Edits to a nanobody against a STAS domain-containing protein

The target was a STAS domain-containing protein from Nonomuraea, possibly a single domain of it.

Target sequence: MLRVTVRRDRSAVVVALKGELDLHTQPLAEDAFAQVLTETAPHPSGVIADLSELTFCDSTGLSALISARHRLAADGRPLVLAGVHDRVTQVLSLTGLDRVFGCYATVAEAASALDQDG

Starting nanobody, numbered sequentially rather than by an antibody scheme: QVQLQESGGGLVQAGGSLRLSCAASEHTDSLNVVGWFRQAPGKEREFVAAIVLSVDRIYYADSVKGRFTISRDNAKRTQYLQMSSLKPEDTAVYYCAALPPNEISDGAKDFEYWGQGTQVTVSS

The two are predicted to dock like this:
Amino acid sequence: MLRVTVRRDRSAVVVALKGELDLHTQPLAEDAFAQVLTETAPHPSGVIADLSELTFCDSTGLSALISARHRLAADGRPLVLAGVHDRVTQVLSLTGLDRVFGCYATVAEAASALDQDG
Amino acid sequence: QVQLQESGGGLVQAGGSLRLSCAASEHTDSLNVVGWFRQAPGKEREFVAAIVLSVDRIYYADSVKGRFTISRDNAKRTQYLQMSSLKPEDTAVYYCAALPPNEISDGAKDFEYWGQGTQVTVSS
């Protein structure tokens, strides 16, 4: 089971993932990121994937993040990861995604990093 | 508050068809995920089908793929579950459900808005 929530945090959009992110649930994450792309964004803000409430993740589920990053970059929006902790860090390291994404412990840190890039 | 009302349930022989309807109140313009769950006696409520309206994505449970079709008439704020090739194991109370705006989920516990349910009984 996966619950995905989309919200604004200042100029950034936060996509929060709660529960299990795997082959079965990855389409839910993809749909949330696709929803972000259909909204009218007024400026080059960033998108933050909040992984802090993931209870399970594997490399197959995380593939949704790679696809989202590619599409968001084409729309001029960076995608960074927040809530990167022991379980999430392990899978990111095994997949090499920790070298692909900016990774932060908290949403606040991720949001600050996106602001400084402006 | 969002209000959902199901109709179309009933008794049908195995192999038959039914179409369920779910009408939503005028407060549904912000809904994004609408769908169907079912609960058989002695079992937990299980996901059947849903539409993610913002991206026009449809999901089906494996147990109903190829037999059930979900659709929506946006002008009437109504979604339909066309059930075909019905089996006795499809017997359940069917619930229309929706998520709050900006949420996407496949878990019943995450759905906030529920209809009262309509009984579908498939005889052998």

All structures and binding outcomes described here were computed, and none was measured.

(1) V55L was predicted to bind more weakly than the starting design, which remained the working design. In CDR2, Val55 had rested against Asp31, Ala34 and Gln35 on a target helix. Leucine kept Asp31 and Ala34 but lost Gln35, as did the neighbouring binder residue Ser54, which had hydrogen-bonded to it. Binder Asn102 also lost its packing against target Val6. The longer side chain may have shifted the way the nanobody sat on the helix.

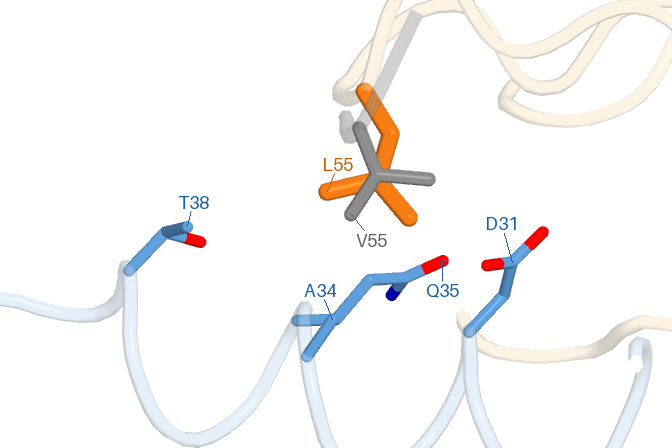
V55L beside target Asp31, Ala34 and Gln35, with the old side chain in gray, the new one in orange and target residues in blue. Only one of the repeated predictions is pictured each time, with dashes for its possible hydrogen bonds; the description keeps to bonds found in a majority of the models.

(2) S105P+D106Q was expected to hurt binding greatly and was discarded. In CDR3, Ser105 had hydrogen-bonded to the backbone of target Leu2 and touched Arg3, while Asp106 lay against target Leu28. The variant could not be placed reliably on the target. Proline lacks a hydroxyl and restricts the backbone, which could have disturbed the loop beside the target's first strand, but the effects of the two edits could not be separated.

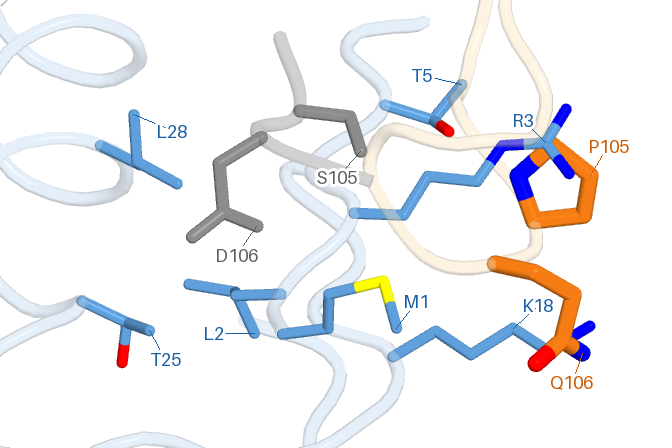
S105P+D106Q laid onto the earlier design's pose, near target Leu2, Arg3 and Leu28.

(3) With A108G, the nanobody was predicted to bind much more weakly, and the edit was dropped. Ala108 in CDR3 had made no lasting contact with the target, yet the glycine variant had no dependable binding pose. The contacts did not explain this. One possibility is that glycine's flexibility loosened the loop shape needed by the binding residues nearby.

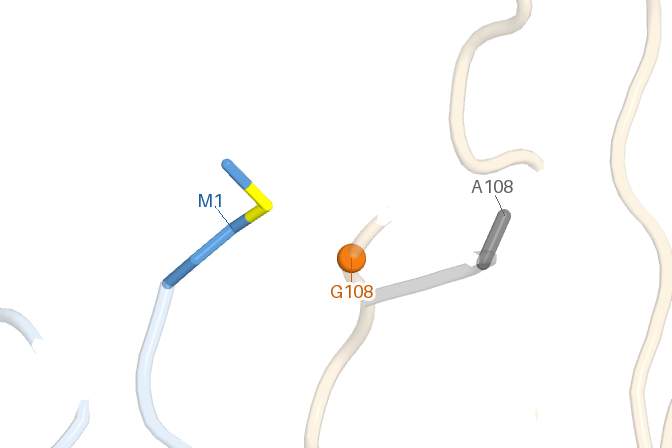
A108G, with target Met1.

(4) E103T+S105L gave far weaker predicted binding and was not kept. Glu103 in CDR3 had formed a salt bridge with target Arg3 and lain against Thr5, and Ser105 had hydrogen-bonded to the target's Leu2 backbone. Threonine carries no charge and a leucine side chain cannot hydrogen-bond, so the pair removed polar groups facing the strand. The variant's position on the target was uncertain, and either edit could have been responsible.

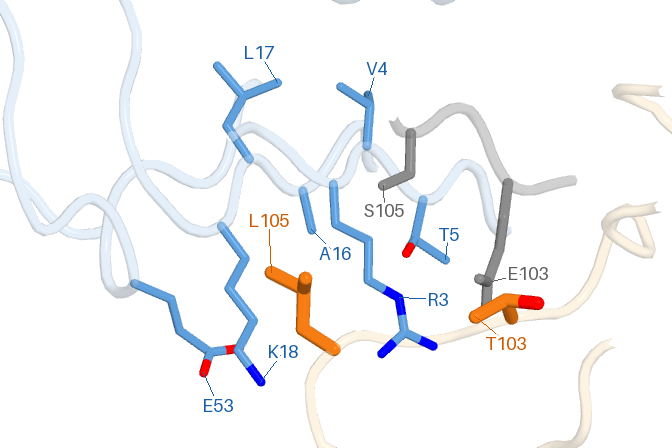
E103T+S105L superimposed on the earlier design's pose, beside target Arg3, Val4 and Thr5.

(5) Y59F+D110V was expected to hurt substantially, leaving the working design unchanged. Tyr59 in CDR2 had lain across target Pro27, Leu28 and Asp31, hydrogen-bonding to the Pro27 backbone and to Asp31. Asp110 in CDR3 had touched target Arg3. Phenylalanine kept the ring without its hydroxyl, and valine removed a negative charge near the arginine. No trustworthy pose emerged, and both losses were plausible causes.

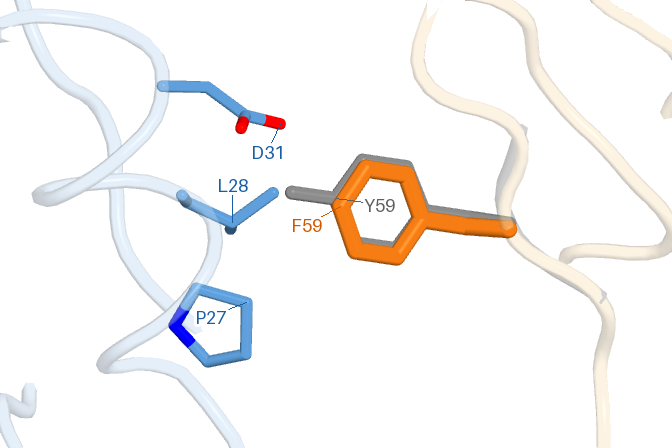
Y59F from the Y59F+D110V variant, laid onto the earlier design's pose near target Pro27, Leu28 and Asp31.

(6) Y59K was predicted to bind more weakly and was set aside. Where the tyrosine had both packed against the target helix and hydrogen-bonded to it, lysine only grazed Leu28. It made no salt bridge with target Asp31 despite its opposite charge, and binder Asn102 lost its packing against target Val6. A flexible charged chain appeared to be a poor substitute for a flat ring that holds a hydroxyl in a fixed position.

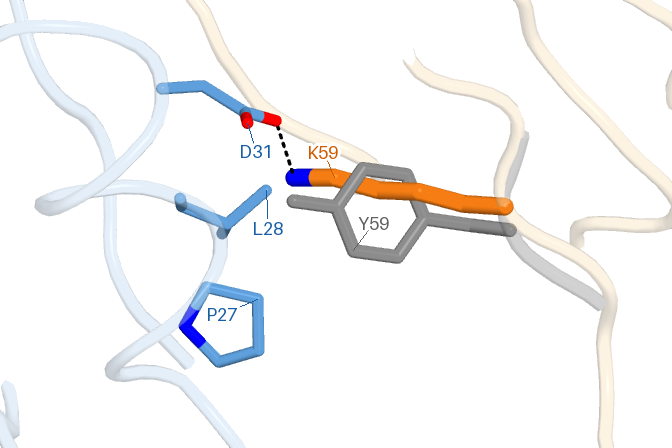
Y59K beside target Pro27, Leu28 and Asp31.

(7) Much weaker binding was predicted for E103D, and glutamate was retained. The edit preserved the negative charge but shortened the side chain by one methylene group. Glu103 had reached target Arg3 while lying against Thr5, whereas the aspartate variant could not be positioned with confidence. Together with variant 4, this suggested that the site needed glutamate's reach and that charge alone was insufficient.

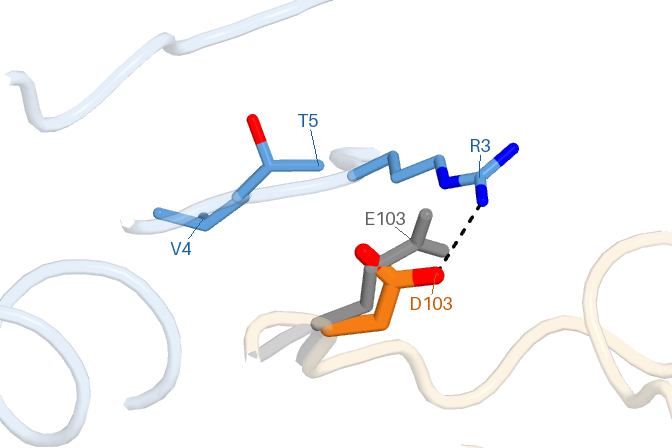
E103D next to target Arg3, Val4 and Thr5.

(8) I104G was expected to hurt binding severely and was rejected. Ile104 in CDR3 had linked the two parts of the target site: its backbone hydrogen-bonded to that of Val4 in the strand, and its side chain pressed against Leu28, Asp31 and Ala32 in the helix. The glycine variant had no reliable pose. Removing the side chain probably cost hydrophobic packing, and may also have made the backbone less inclined to pair with the strand.

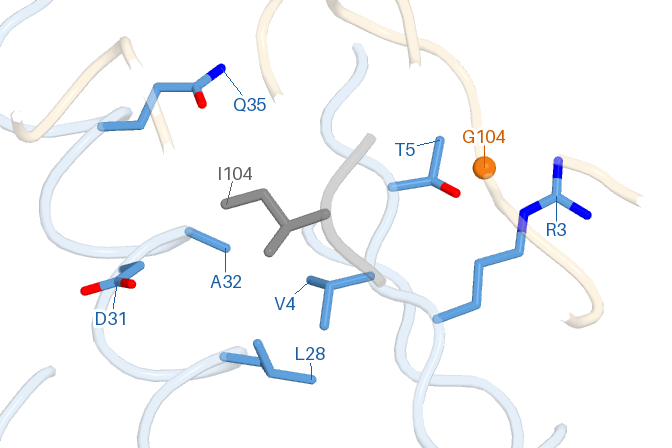
I104G placed on the earlier design's pose, among target Val4, Leu28, Asp31 and Ala32.

(9) The I104V variant was predicted to bind more weakly, so isoleucine stayed. Valine is also branched and hydrophobic, but has one carbon fewer with which to reach target Leu28, Asp31 and Ala32. The penalty was smaller than for glycine, although the pose was again uncertain. The two results were consistent with a space beside the helix that isoleucine filled better than smaller residues could.

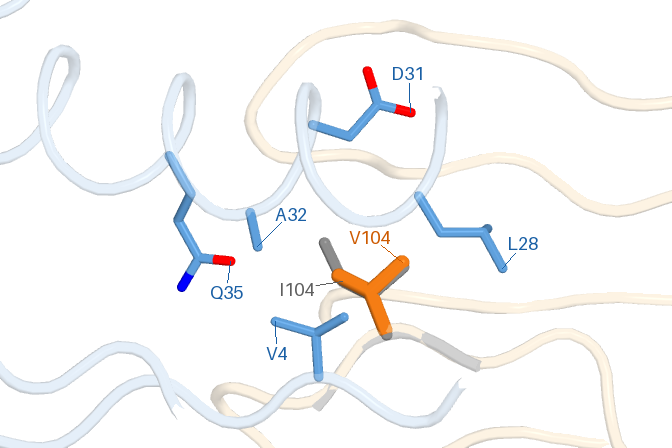
I104V among target Val4, Leu28, Asp31 and Ala32.

(10) P101K was predicted to bind more tightly and became the working design. Neither proline nor lysine at this CDR3 position touched the target consistently, so direct contacts did not account for the gain. Replacing proline may have freed the backbone just ahead of the strand-pairing residues Asn102 to Ile104. The added positive charge could also have mattered in this acidic binder loop.

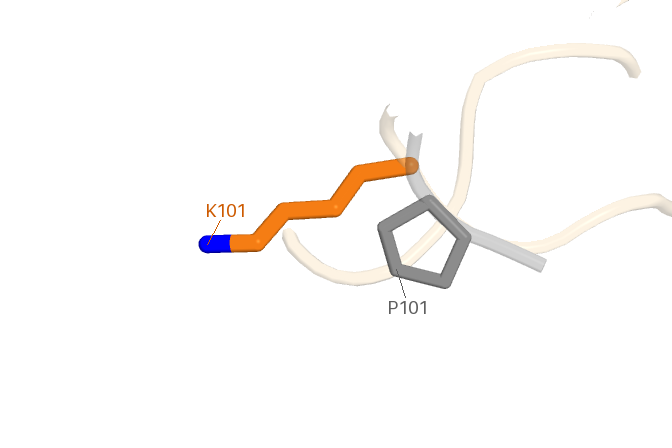
P101K, with no target residue close enough to be drawn.

(11) R57S+D106S was expected to help, and both edits joined P101K in the working design. In CDR2, Arg57 had lain against target Asp31 and formed a salt bridge with it, which serine replaced with a hydrogen bond. In the preceding working design, Asp106 had touched target Met1 and Leu28 and hydrogen-bonded to the Leu2 backbone; Ser106 only brushed Met1 and Leu28. Predicted binding thus improved as contacts were lost. Removing a charge from beside the hydrophobic Leu28 may have been favorable, but neither edit was tested alone.

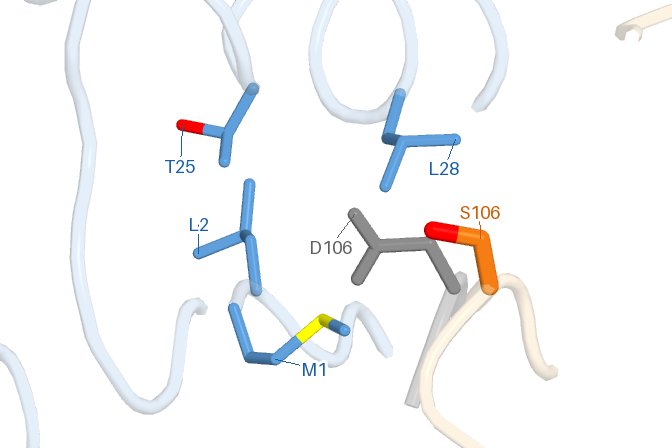
D106S from the R57S+D106S variant, near target Met1, Leu2, Thr25 and Leu28.

(12) For S57T, the prediction was weaker binding, and serine was kept. Threonine preserved the hydrogen bond to target Asp31 and added packing against the same residue, so the contacts gave no clear reason for the decline. Its extra methyl group may have been awkward beside the carboxylate, or its branching may have suited the CDR2 backbone less well.

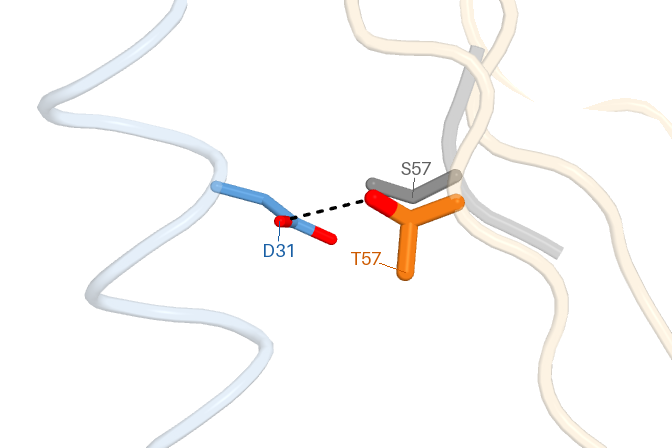
S57T beside target Asp31.

(13) S106L was predicted to bind much more tightly and was carried into the working design. Serine had made only glancing contact with target Met1 and Leu28, whereas leucine settled against Leu28. Pairing these two nonpolar side chains probably shielded hydrophobic surface from water, which neither serine nor the original aspartate was well suited to do. Because the edit was made alone, the gain could be assigned to this position.

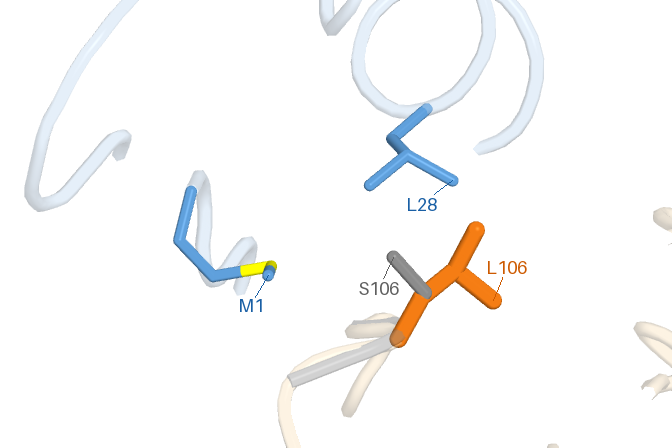
S106L with target Met1 and Leu28.

(14) D56G left predicted binding about the same and was not adopted. Although it lay between the contacting CDR2 residues Val55 and Ser57, Asp56 had no persistent interaction with the target, and neither did glycine. Its charge and side chain appeared dispensable. This contrasted with A108G, where glycine at another position without steady contacts had been poorly tolerated.

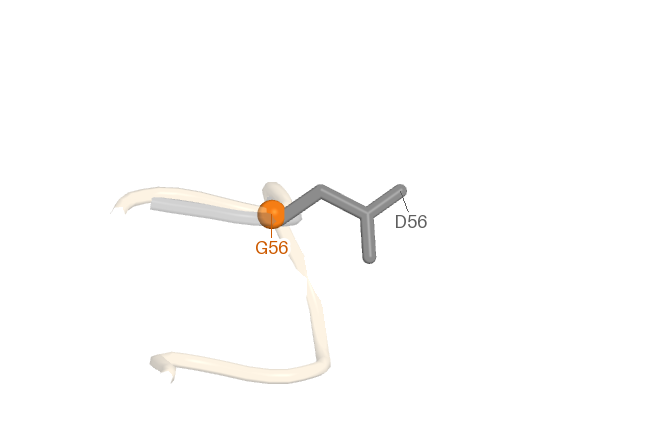
D56G, with no target residue near enough to be shown.

(15) S54D was expected neither to help nor to hurt appreciably, and the working design kept serine. Ser54 in CDR2 had touched and hydrogen-bonded to target Gln35, while aspartate made no stable contact. Elsewhere, the backbone of binder Leu53 gained a hydrogen bond to Gln35, and binder Asp110 gained a salt bridge with target Arg3. These new interactions may have offset the loss.

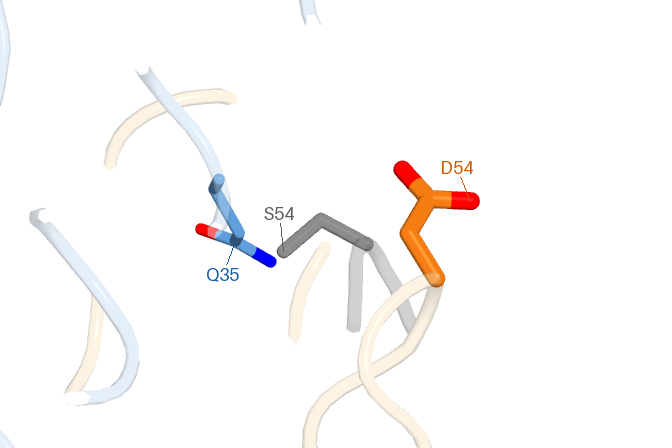
S54D beside target Gln35.

(16) V55N+A108P was predicted to bind far more weakly and was discarded. Asparagine hydrogen-bonded to target Asp31 but gave up valine's packing against Asp31, Ala34 and Gln35. Proline at binder position 108, like alanine, stayed out of steady contact with the target, though it could have altered the shape of CDR3. Both positions had already proved sensitive in single edits, so the loss could not be attributed to one of them.

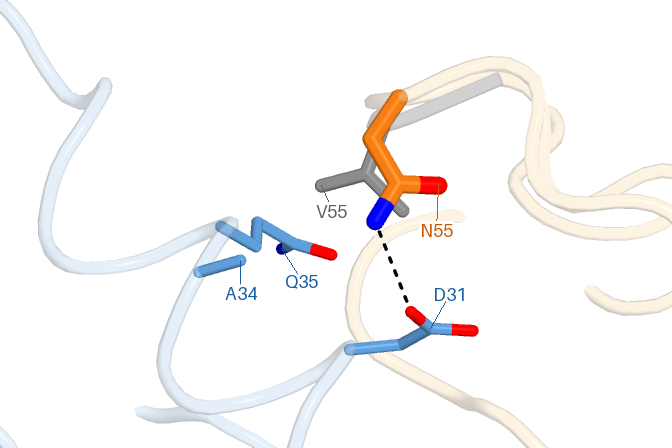
V55N from the V55N+A108P variant, beside target Asp31, Ala34 and Gln35.

(17) D110L was expected to hurt binding and was not retained. Aspartate had lain against target Arg3; leucine kept that contact and also reached Met1. The added nonpolar contact apparently did not make up for losing a negative charge near the arginine. That reading agreed with the salt bridge seen in variant 15 and was compatible with variant 5, which also made this position hydrophobic.

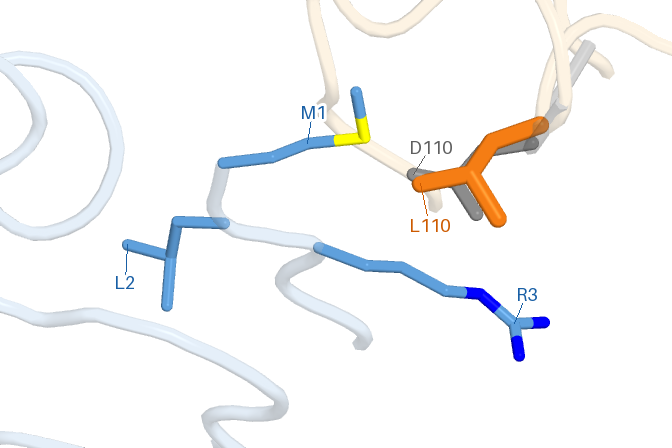
D110L near target Met1, Leu2 and Arg3.

(18) V52Y+Y59M was predicted to bind much more weakly, and the working design stood. Val52 in CDR2 had only skimmed target Asp31, while Tyr59 had lain against Pro27 and Leu28 and hydrogen-bonded to Asp31 and the Pro27 backbone. The variant yielded no credible pose. Methionine could supply neither the ring nor the hydroxyl, and tyrosine at position 52 may have crowded the interface, but their separate effects were unknown.

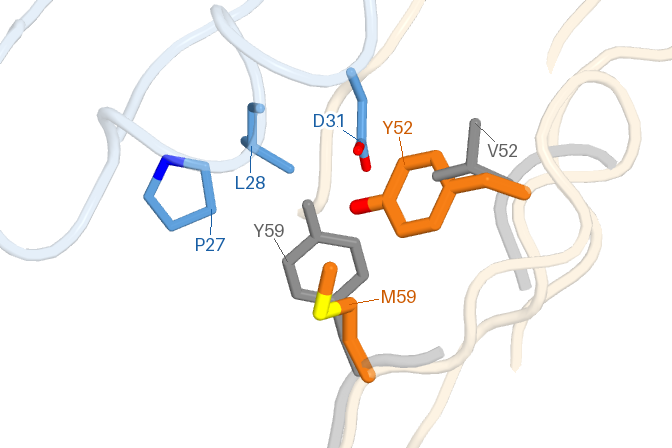
V52Y+Y59M overlaid on the earlier design's pose, near target Pro27, Leu28 and Asp31.

The best design overall was variant 13, which differed from the start by R57S+P101K+D106L. It was predicted to bind much more tightly than the starting nanobody, and its interface was modelled with confidence.

Final sequence: QVQLQESGGGLVQAGGSLRLSCAASEHTDSLNVVGWFRQAPGKEREFVAAIVLSVDSIYYADSVKGRFTISRDNAKRTQYLQMSSLKPEDTAVYYCAALPKNEISLGAKDFEYWGQGTQVTVSS

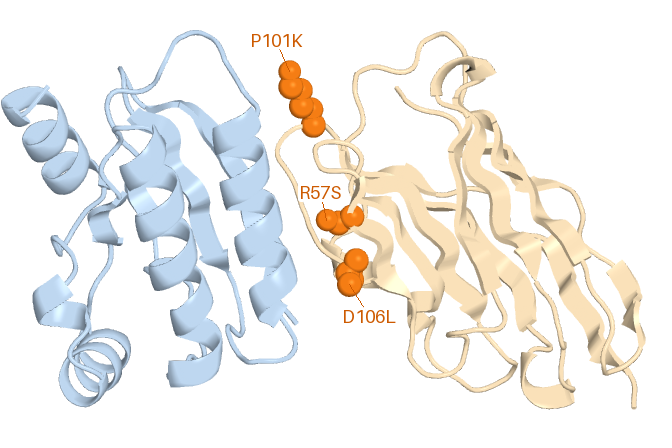
The final complex, with the target in pale blue, the binder in pale orange and side chains that differ from the start as orange spheres.

The predictions favored a binder that engaged both the target's first strand and the adjacent helix. Along the strand, the backbones of binder Asn102 and Ile104 paired with target Val6 and Val4. Target Arg3 was best served by a long acidic side chain at binder position 103 and an aspartate at 110, with Ser105 alongside. Around target Leu28, the predictions favored substantial hydrophobic side chains: isoleucine at 104 and leucine at 106, the latter giving the largest predicted gain from a single edit.

On the helix, the preferred CDR2 residues were tyrosine at 59, offering a ring and a hydroxyl near target Pro27 and Asp31, compact valine at 55, and serine rather than threonine at 57. Binder Asn32 and Ser54 hydrogen-bonded to target Gln35, although aspartate was tolerated at 54, as was glycine at 56. Away from direct contact, lysine was favored over proline at 101, and alanine over glycine at 108.

The changes to avoid, by these predictions, were shortening binder Glu103 or Ile104, replacing Tyr59, enlarging Val55 and making Asp110 hydrophobic. Additional contacts did not by themselves improve predicted binding, and the clearest benefit came from placing a hydrophobic side chain against a hydrophobic part of the target.